# Substitutions in a minibinder against trafficking protein particle complex subunit 2-like protein

The target was trafficking protein particle complex subunit 2-like protein from the PX clade, possibly a single domain of it. Its site combined a helical surface with neighbouring strands and loops. All structures and binding outcomes here were computed predictions, with nothing measured experimentally.

Target sequence: MIVCIAIIGRQNEPLFLRTYTDAEGEEEEDANLRLHNIVHSSLDVVGERKVGRKGASGAADVSTDMFLGHLCPIDEYRVYGYMTSTRLKLLAVLEDVNDIREPELKRVFSTVHNFYVNYLRNPFSPLAKPVDSAKFRLSVDRQINDYNS

Starting 71-residue minibinder: SRAARLRREIEIIEREFERVATPRERSSYAWLVFAFRNYNSSPRSLDRLFAELERLRAILREELREARRAQ

Co-folded model of the target and the binder:
Amino acid sequence: MIVCIAIIGRQNEPLFLRTYTDAEGEEEEDANLRLHNIVHSSLDVVGERKVGRKGASGAADVSTDMFLGHLCPIDEYRVYGYMTSTRLKLLAVLEDVNDIREPELKRVFSTVHNFYVNYLRNPFSPLAKPVDSAKFRLSVDRQINDYNS
Amino acid sequence: SRAARLRREIEIIEREFERVATPRERSSYAWLVFAFRNYNSSPRSLDRLFAELERLRAILREELREARRAQ
Repeated sequence: MIVCIAIIGRQNEPLFLRTYTDAEGEEEEDANLRLHNIVHSSLDVVGERKVGRKGASGAADVSTDMFLGHLCPIDEYRVYGYMTSTRLKLLAVLEDVNDIREPELKRVFSTVHNFYVNYLRNPFSPLAKPVDSAKFRLSVDRQINDYNS
Repeated sequence: SRAARLRREIEIIEREFERVATPRERSSYAWLVFAFRNYNSSPRSLDRLFAELERLRAILREELREARRAQ
């Protein structure tokens, strides 16, 4: 299951972060801060990656090249990444299970990226600032909840 | 309250930050601000946010000292 999805700007600033956990009360806030810190720590691994050909798949098209795949294990989670040519980054934190479905995860990244691009086309959307749109947040939540179903 | 105090300390460090912070430290500051907006009511979360603030403050203090020596 995806427990966290994040969008990070070119200067490694947080633009958007949502969590999908079962924790409640004070445990929910503490769990969310832990996931926040996992995402922030994972950015060092992303900084060492180049856009395009990385690892085993040299025949992949441009959309496949944006998918960085598995970045690192942290605690009981796996972190997956996606980076655009403009160095916009998307990170997903997943529960560490054996049957993570990478083709579906690639589609989640592509879909969330498209939501973000459409959000930016609004002439009132501020550049390089955290996302402030309930419509965008609900669209992402729907996509993640569909993946987790 | 502790949350109100933390907010004021974050605003103070921002002014000191602009002159000396590296790109990595600017990222860490942005993540601290983002975390505070979302995680500011649990005692454990506040403890962790204060610890991160103090870590950044110590780094900036040392960088300011180094900048003064380079003059």

Residues belong to the binder unless marked as the target's. Initially, helix 2 lay across target P14, H36 and H40, while the following loop and helix 3 met target E29, D30 and L33. Each design was made from, and compared with, the parent sequence, meaning the best so far.

## Design 1: R24Y + W31F + S41E + L49N

This design was far inferior by the score. Y24 lost the salt bridge to target D44. F31 stayed in tryptophan's pocket but no longer reached target I8 or L17 and, lacking the indole NH, lost the hydrogen bond to the target N12 backbone. E41 dropped a hydrogen bond to target E29, and N49 only grazed target L33.

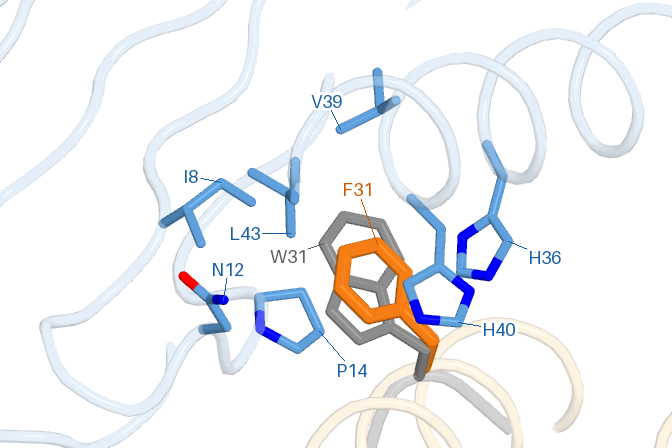
W31F, with the old side chain gray, the new one orange, and target residues including I8, N12 and H36 blue. These views use one predicted model apiece and draw its polar contacts as dashes; the description keeps to bonds found in a majority of the models.

## Design 2: R19E + S28D + S42T

These substitutions were superior by the score and were carried forward. In helix 2, D28 hydrogen-bonded to target H40, which serine had scarcely reached. In the loop, the larger T42 added contact with target E26 and switched a hydrogen bond from target D30 to target E29, as did S45. Position 19 in helix 1 had no steady contact. The individual contributions were not separated.

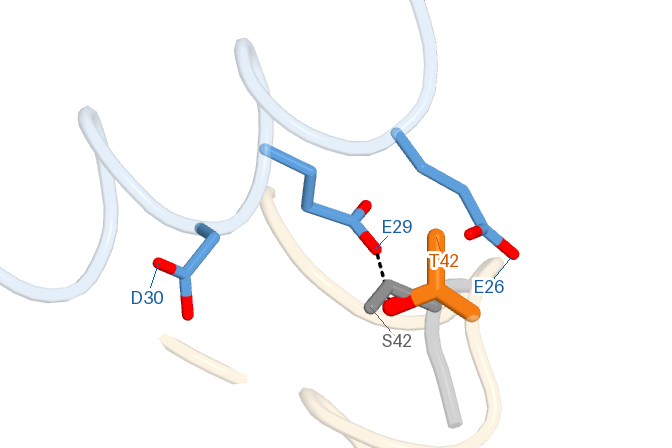
S42T beside target E26, E29 and D30.

## Design 3: R24Y + F34K + N40K

The score judged this set far inferior, and the binder could not be placed reliably. F34 had rested against target P14, F16, L17, H36 and P130, a largely nonpolar patch that probably disfavored a charged lysine.

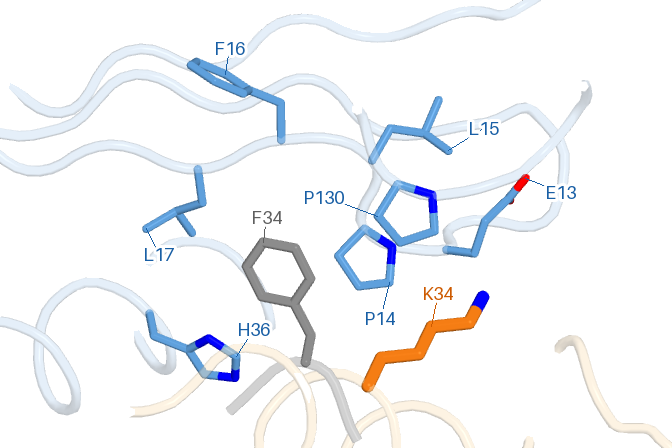
F34K overlaid on the parent's pose, near target P14, F16, L17 and H36.

## Design 4: D28V + R37Q + N40E + R44Y

This combination proved markedly inferior to the parent sequence. V28 could not hydrogen-bond to target H40, and E40 lost the backbone bond to target E29, perhaps through charge repulsion. Y44 traded the salt bridge with target D30 for packing against target N32, L33 and H36.

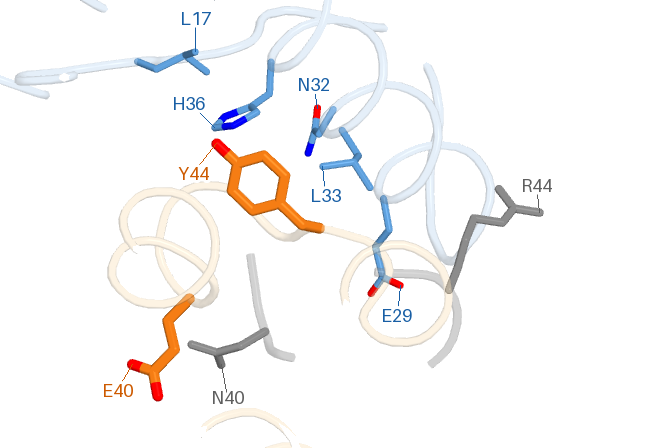
R44Y and N40E near target E29, N32, L33 and H36, with the old binder overlaid on the new pose.

## Design 5: S27Q + A35Y + R48Y

By the score, the result was far inferior. Y35 reached target L33 and Y48 hydrogen-bonded to target N37, but Y39 lost target L33 and H36, and W31 lost its backbone bond to target H36. The bulky Y35 may have crowded its neighbours away.

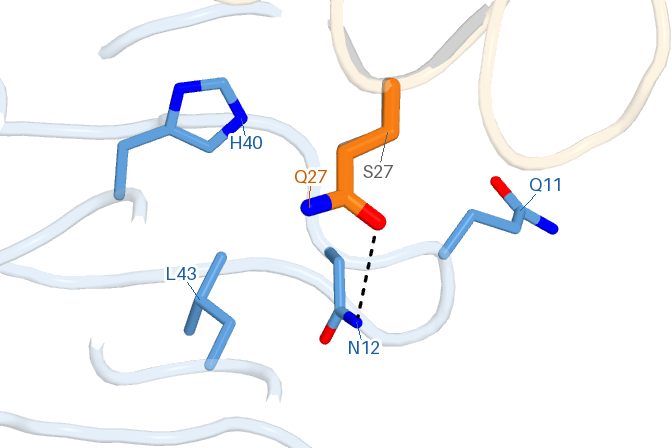
S27Q with target Q11, N12, H40 and L43.

## Design 6: S27Q + F34Q + R48H + L49K

This variant was greatly inferior and yielded no dependable binding geometry. Putting a polar amide where F34 had covered target P14 and L17 was one plausible cause.

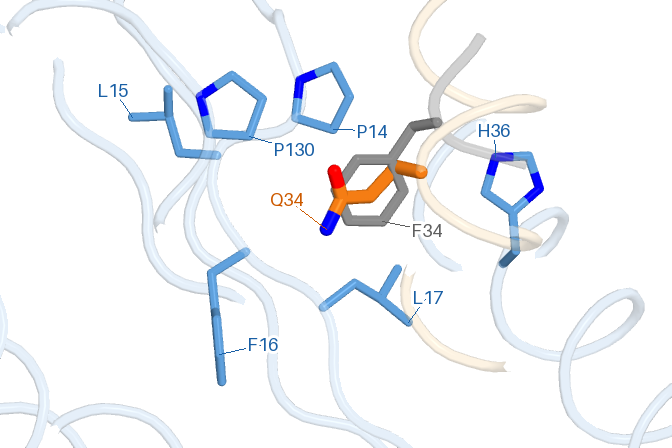
F34Q among target P14, F16, L17 and H36.

## Design 7: D28R + A35E + R37F

These changes scored as far inferior, leaving the binder's placement uncertain. D28 had hydrogen-bonded to target H40, and A35 had sat against target H36. Longer, charged replacements may have fitted neither spot.

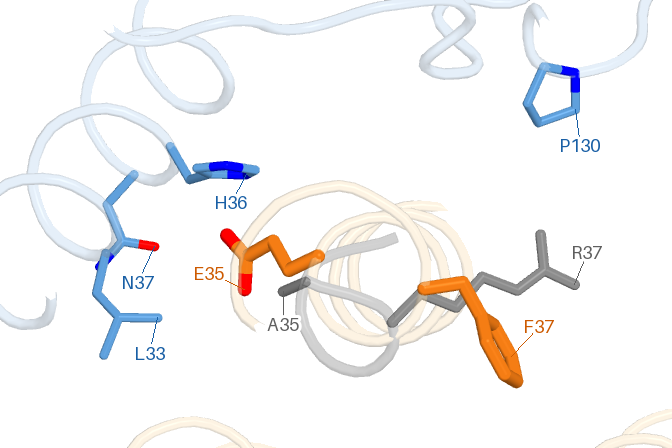
A35E and R37F with target L33, H36, N37 and P130.

## Design 8: N38K + S41A + R48Q

The design was much inferior by the score. K38 gained a hydrogen bond to the target L17 backbone, but the binder shifted. Y39, N40 and A41 lost contacts with target E29, and Q48 left target L33, suggesting that the new bond could not offset these losses.

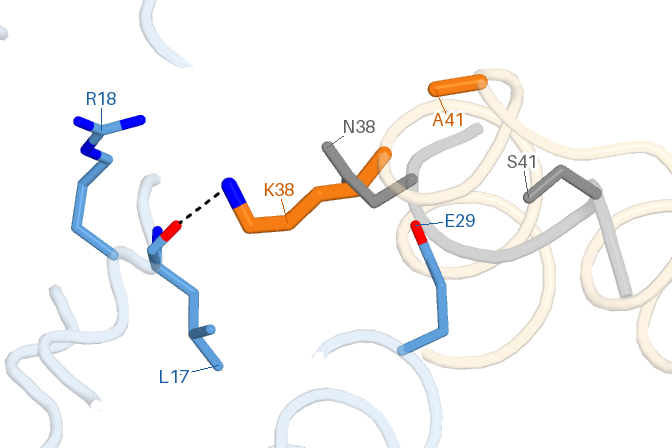
N38K and S41A near target L17, R18 and E29.

## Design 9: D28Q + R44K + S45P

Against the parent sequence, this was far inferior. K44 preserved the salt bridge to target D30, but Q28 lost the hydrogen bond to target H40. P45, lacking both a hydroxyl and a backbone NH, could not donate a bond to target E29, and N40 lost its bond there too.

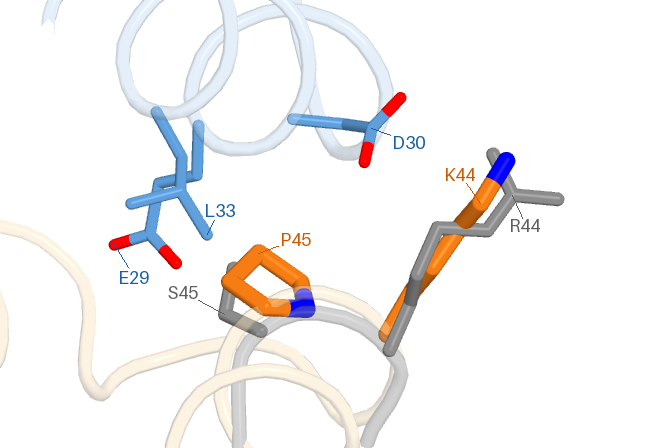
S45P and R44K beside target E29, D30 and L33.

## Design 10: R24Q + F34I + N40Y

A far inferior score came with no trustworthy pose. Q24 removed the charge that had paired with target D44. Isoleucine kept position 34 hydrophobic, but its branched shape may have been a poor substitute for a flat ring.

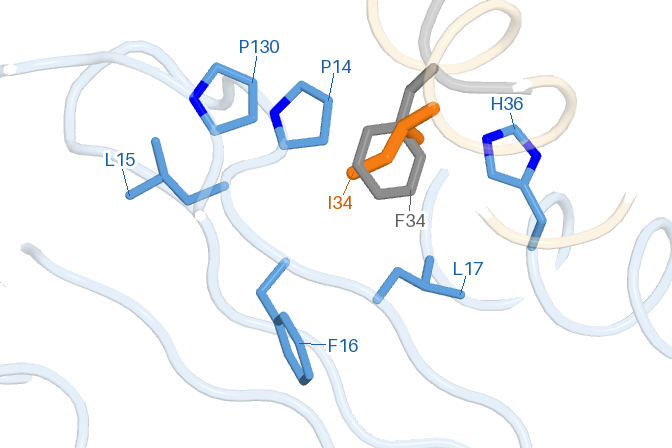
F34I with target P14, F16, L17 and P130.

## Design 11: R24M + F34M + N38E

This set was strongly inferior by the score. M34 retained target P14 and H36 but lost target F16, L17 and P130, covering less of the patch than the ring had. M24 gave up the salt bridge to target D44, and E38 found no stable partner.

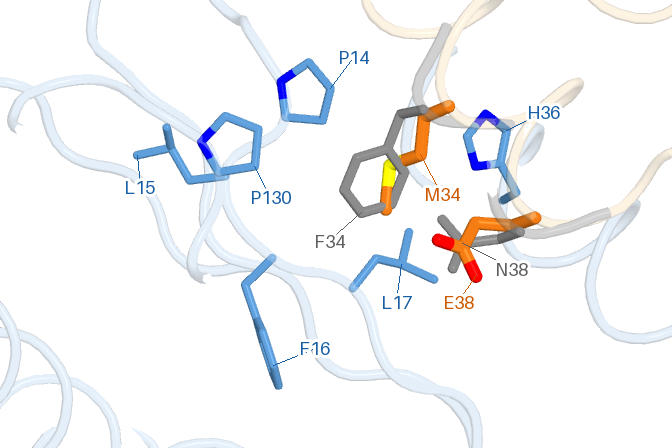
F34M and N38E near target P14, F16, L17 and H36.

## Design 12: R24M + S27N + A35G + N38Q

The outcome was far inferior, with no reliable complex to inspect. Removing the charge facing target D44 and placing a flexible glycine in helix 2 were possible reasons.

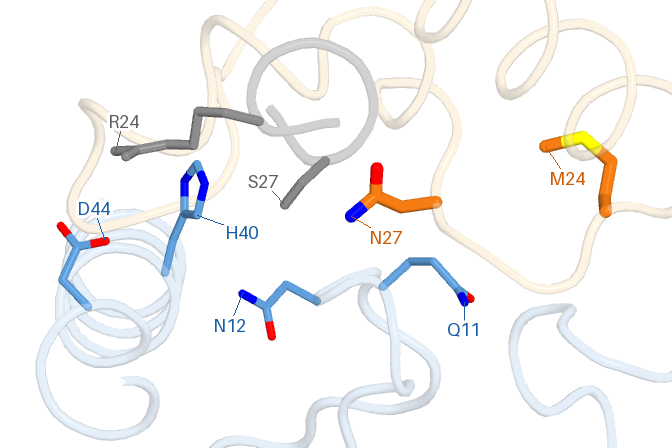
S27N and R24M overlaid on the parent's pose, with target Q11, N12, H40 and D44.

## Design 13: F34N + Y39D + R44Q

The parent sequence was far superior to this variant, whose docking remained unresolved. Two interface rings were removed, along with the charge at 44 that had paired with target D30. D39 may also have been repelled by target E29.

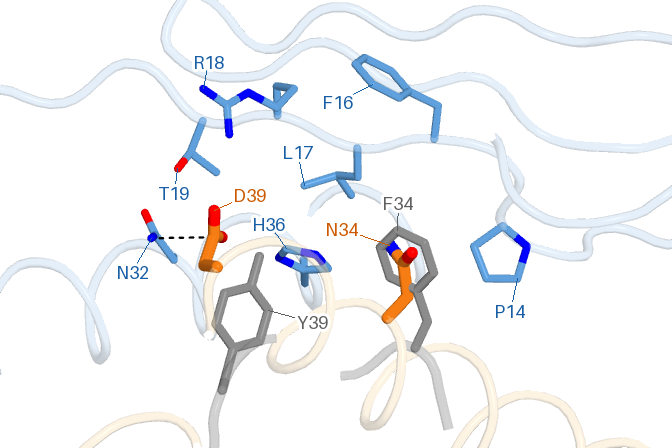
F34N and Y39D among target P14, L17, N32 and H36.

## Design 14: N38P + P43F + S45T

This trio came out far inferior by the score. T45 lost the hydrogen bond to target E29, and neither P38 nor F43 held a lasting contact. S27 and W31 lost bonds to target N12 and H36, respectively, possibly because proline disturbed helix 2.

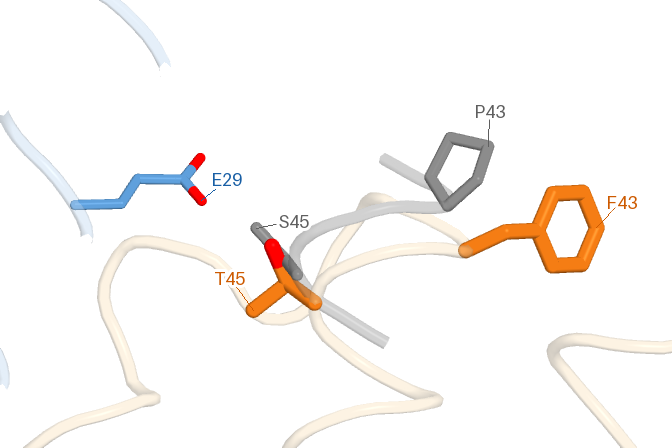
S45T and P43F near target E29, with the old binder overlaid on the new pose.

## Design 15: R24D + N38Q + S45V

The score rated this design inferior. Reversing the charge at 24 removed the salt bridge to target D44. V45 lay against target E29 and D30 without serine's hydrogen bond, while Q38 only brushed target L17 and E29.

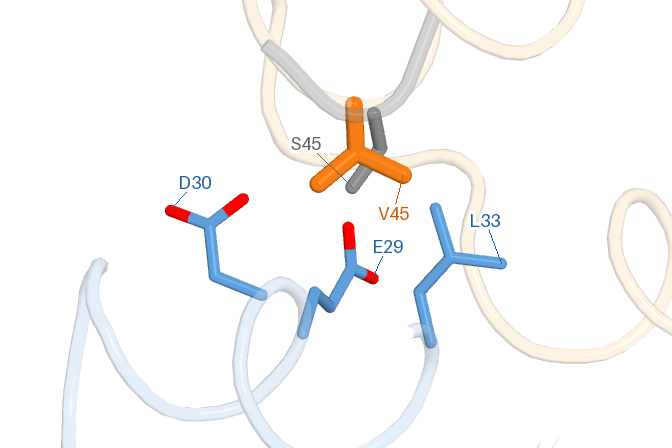
S45V beside target E29, D30 and L33.

## Design 16: Y29F + N38R + R44K + E52Q

Superior by the score, this design became the parent sequence. The long R38 side chain reached from helix 2 to target L17, packing against it and hydrogen-bonding to its backbone. In helix 3, Q52 gained a hydrogen bond to target N37, and K44 kept the salt bridge to target D30. F29 stayed outside the interface. The new bonds plausibly helped, though neither was tested alone.

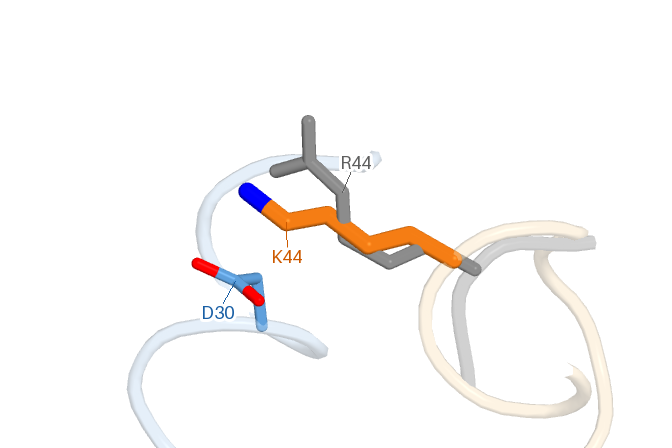
R44K next to target D30.

## Design 17: A30I + Y39H + S41H + R48V

These substitutions were far inferior to the new parent sequence. H39 hydrogen-bonded to target H36 but lost target E29 and L33, and H41 also let go of target E29. Both R48 and K44 had formed salt bridges with target D30 in the parent, and neither bridge survived.

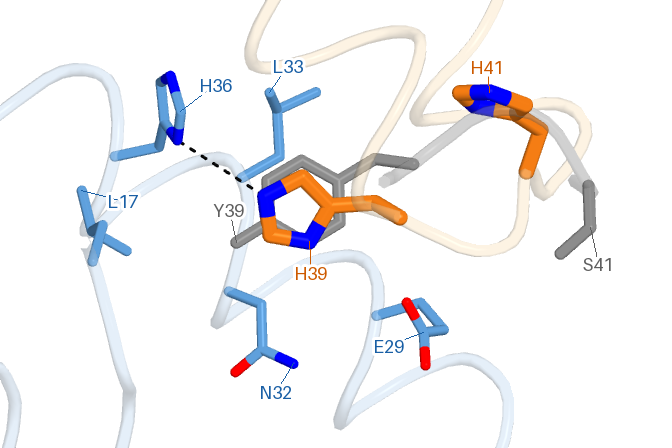
Y39H and S41H with target E29, N32, L33 and H36.

## Design 18: W31F + A35G + S45T + A58P

This variant scored as inferior. F31 again lost target I8 and the bond to the target N12 backbone, while G35 hardly met target H36. T45 kept its hydrogen bond to target E29 this time, so threonine itself did not preclude that bond. Away from the interface, P58 may have strained helix 3.

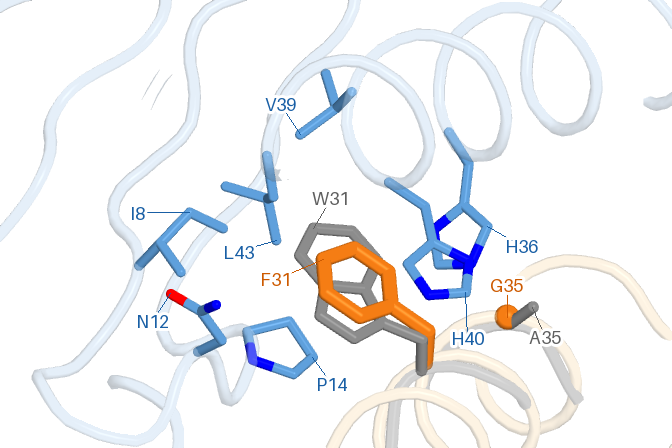
W31F and A35G among target I8, N12, P14 and H36.

## Design 19: S27L + R38F + T42N

By the score, this combination was far inferior. F38 had no side-chain donor for the target L17 backbone and lost that contact. N42 gained a bond to the target E26 backbone but dropped one to target E29. L27 added contact with target E13.

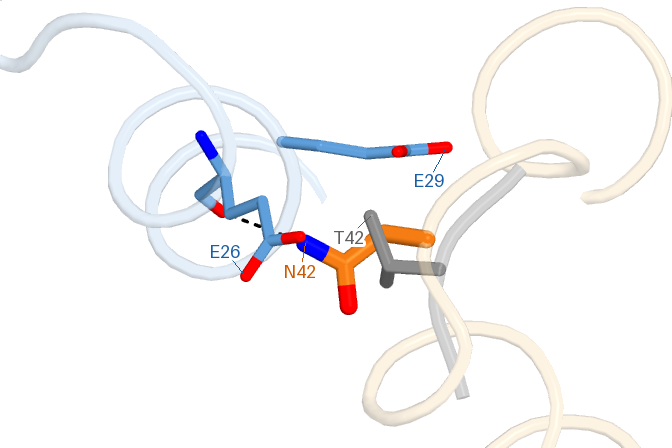
T42N beside target E26 and E29.

## The overall best design

Design 16 was the best, superior to the start by the score and with a confidently predicted interface. It carried R19E + S28D + Y29F + N38R + S42T + R44K + E52Q.

Final sequence: SRAARLRREIEIIEREFEEVATPRERSDFAWLVFAFRRYNSTPKSLDRLFAQLERLRAILREELREARRAQ

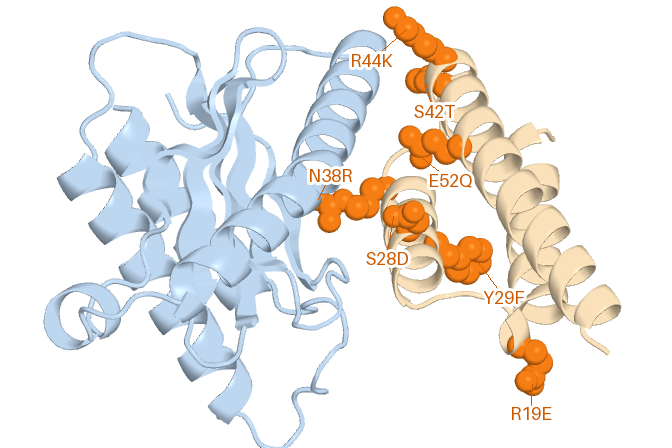
The final complex, with the target pale blue, the binder pale orange and side chains that differ from the start as orange spheres.

## What this target wants from a binder

Substitutions always came in groups, so preferences at single positions are inferences. The predictions favored an aromatic core: W31 among target I8, P14, H36, V39, H40 and L43, with a bond to the target N12 backbone; F34 over target P14, F16 and L17; and Y39 against target N32, L33 and H36.

Around that core, they favored positive charges, with R24 facing target D44, and K44 and R48 facing target D30. Target E29 was best served by the backbone of residues 40 to 42 and small hydroxyl side chains at 41, 42 and 45. The superior designs also added hydrogen bonds from D28 to target H40, R38 to the target L17 backbone, and Q52 to target N37.

The predictions disfavored designs that replaced the core aromatics, removed the positive charge at 24, exchanged the small A35, put proline into the helices or loosened the hydrogen bonds around target E29.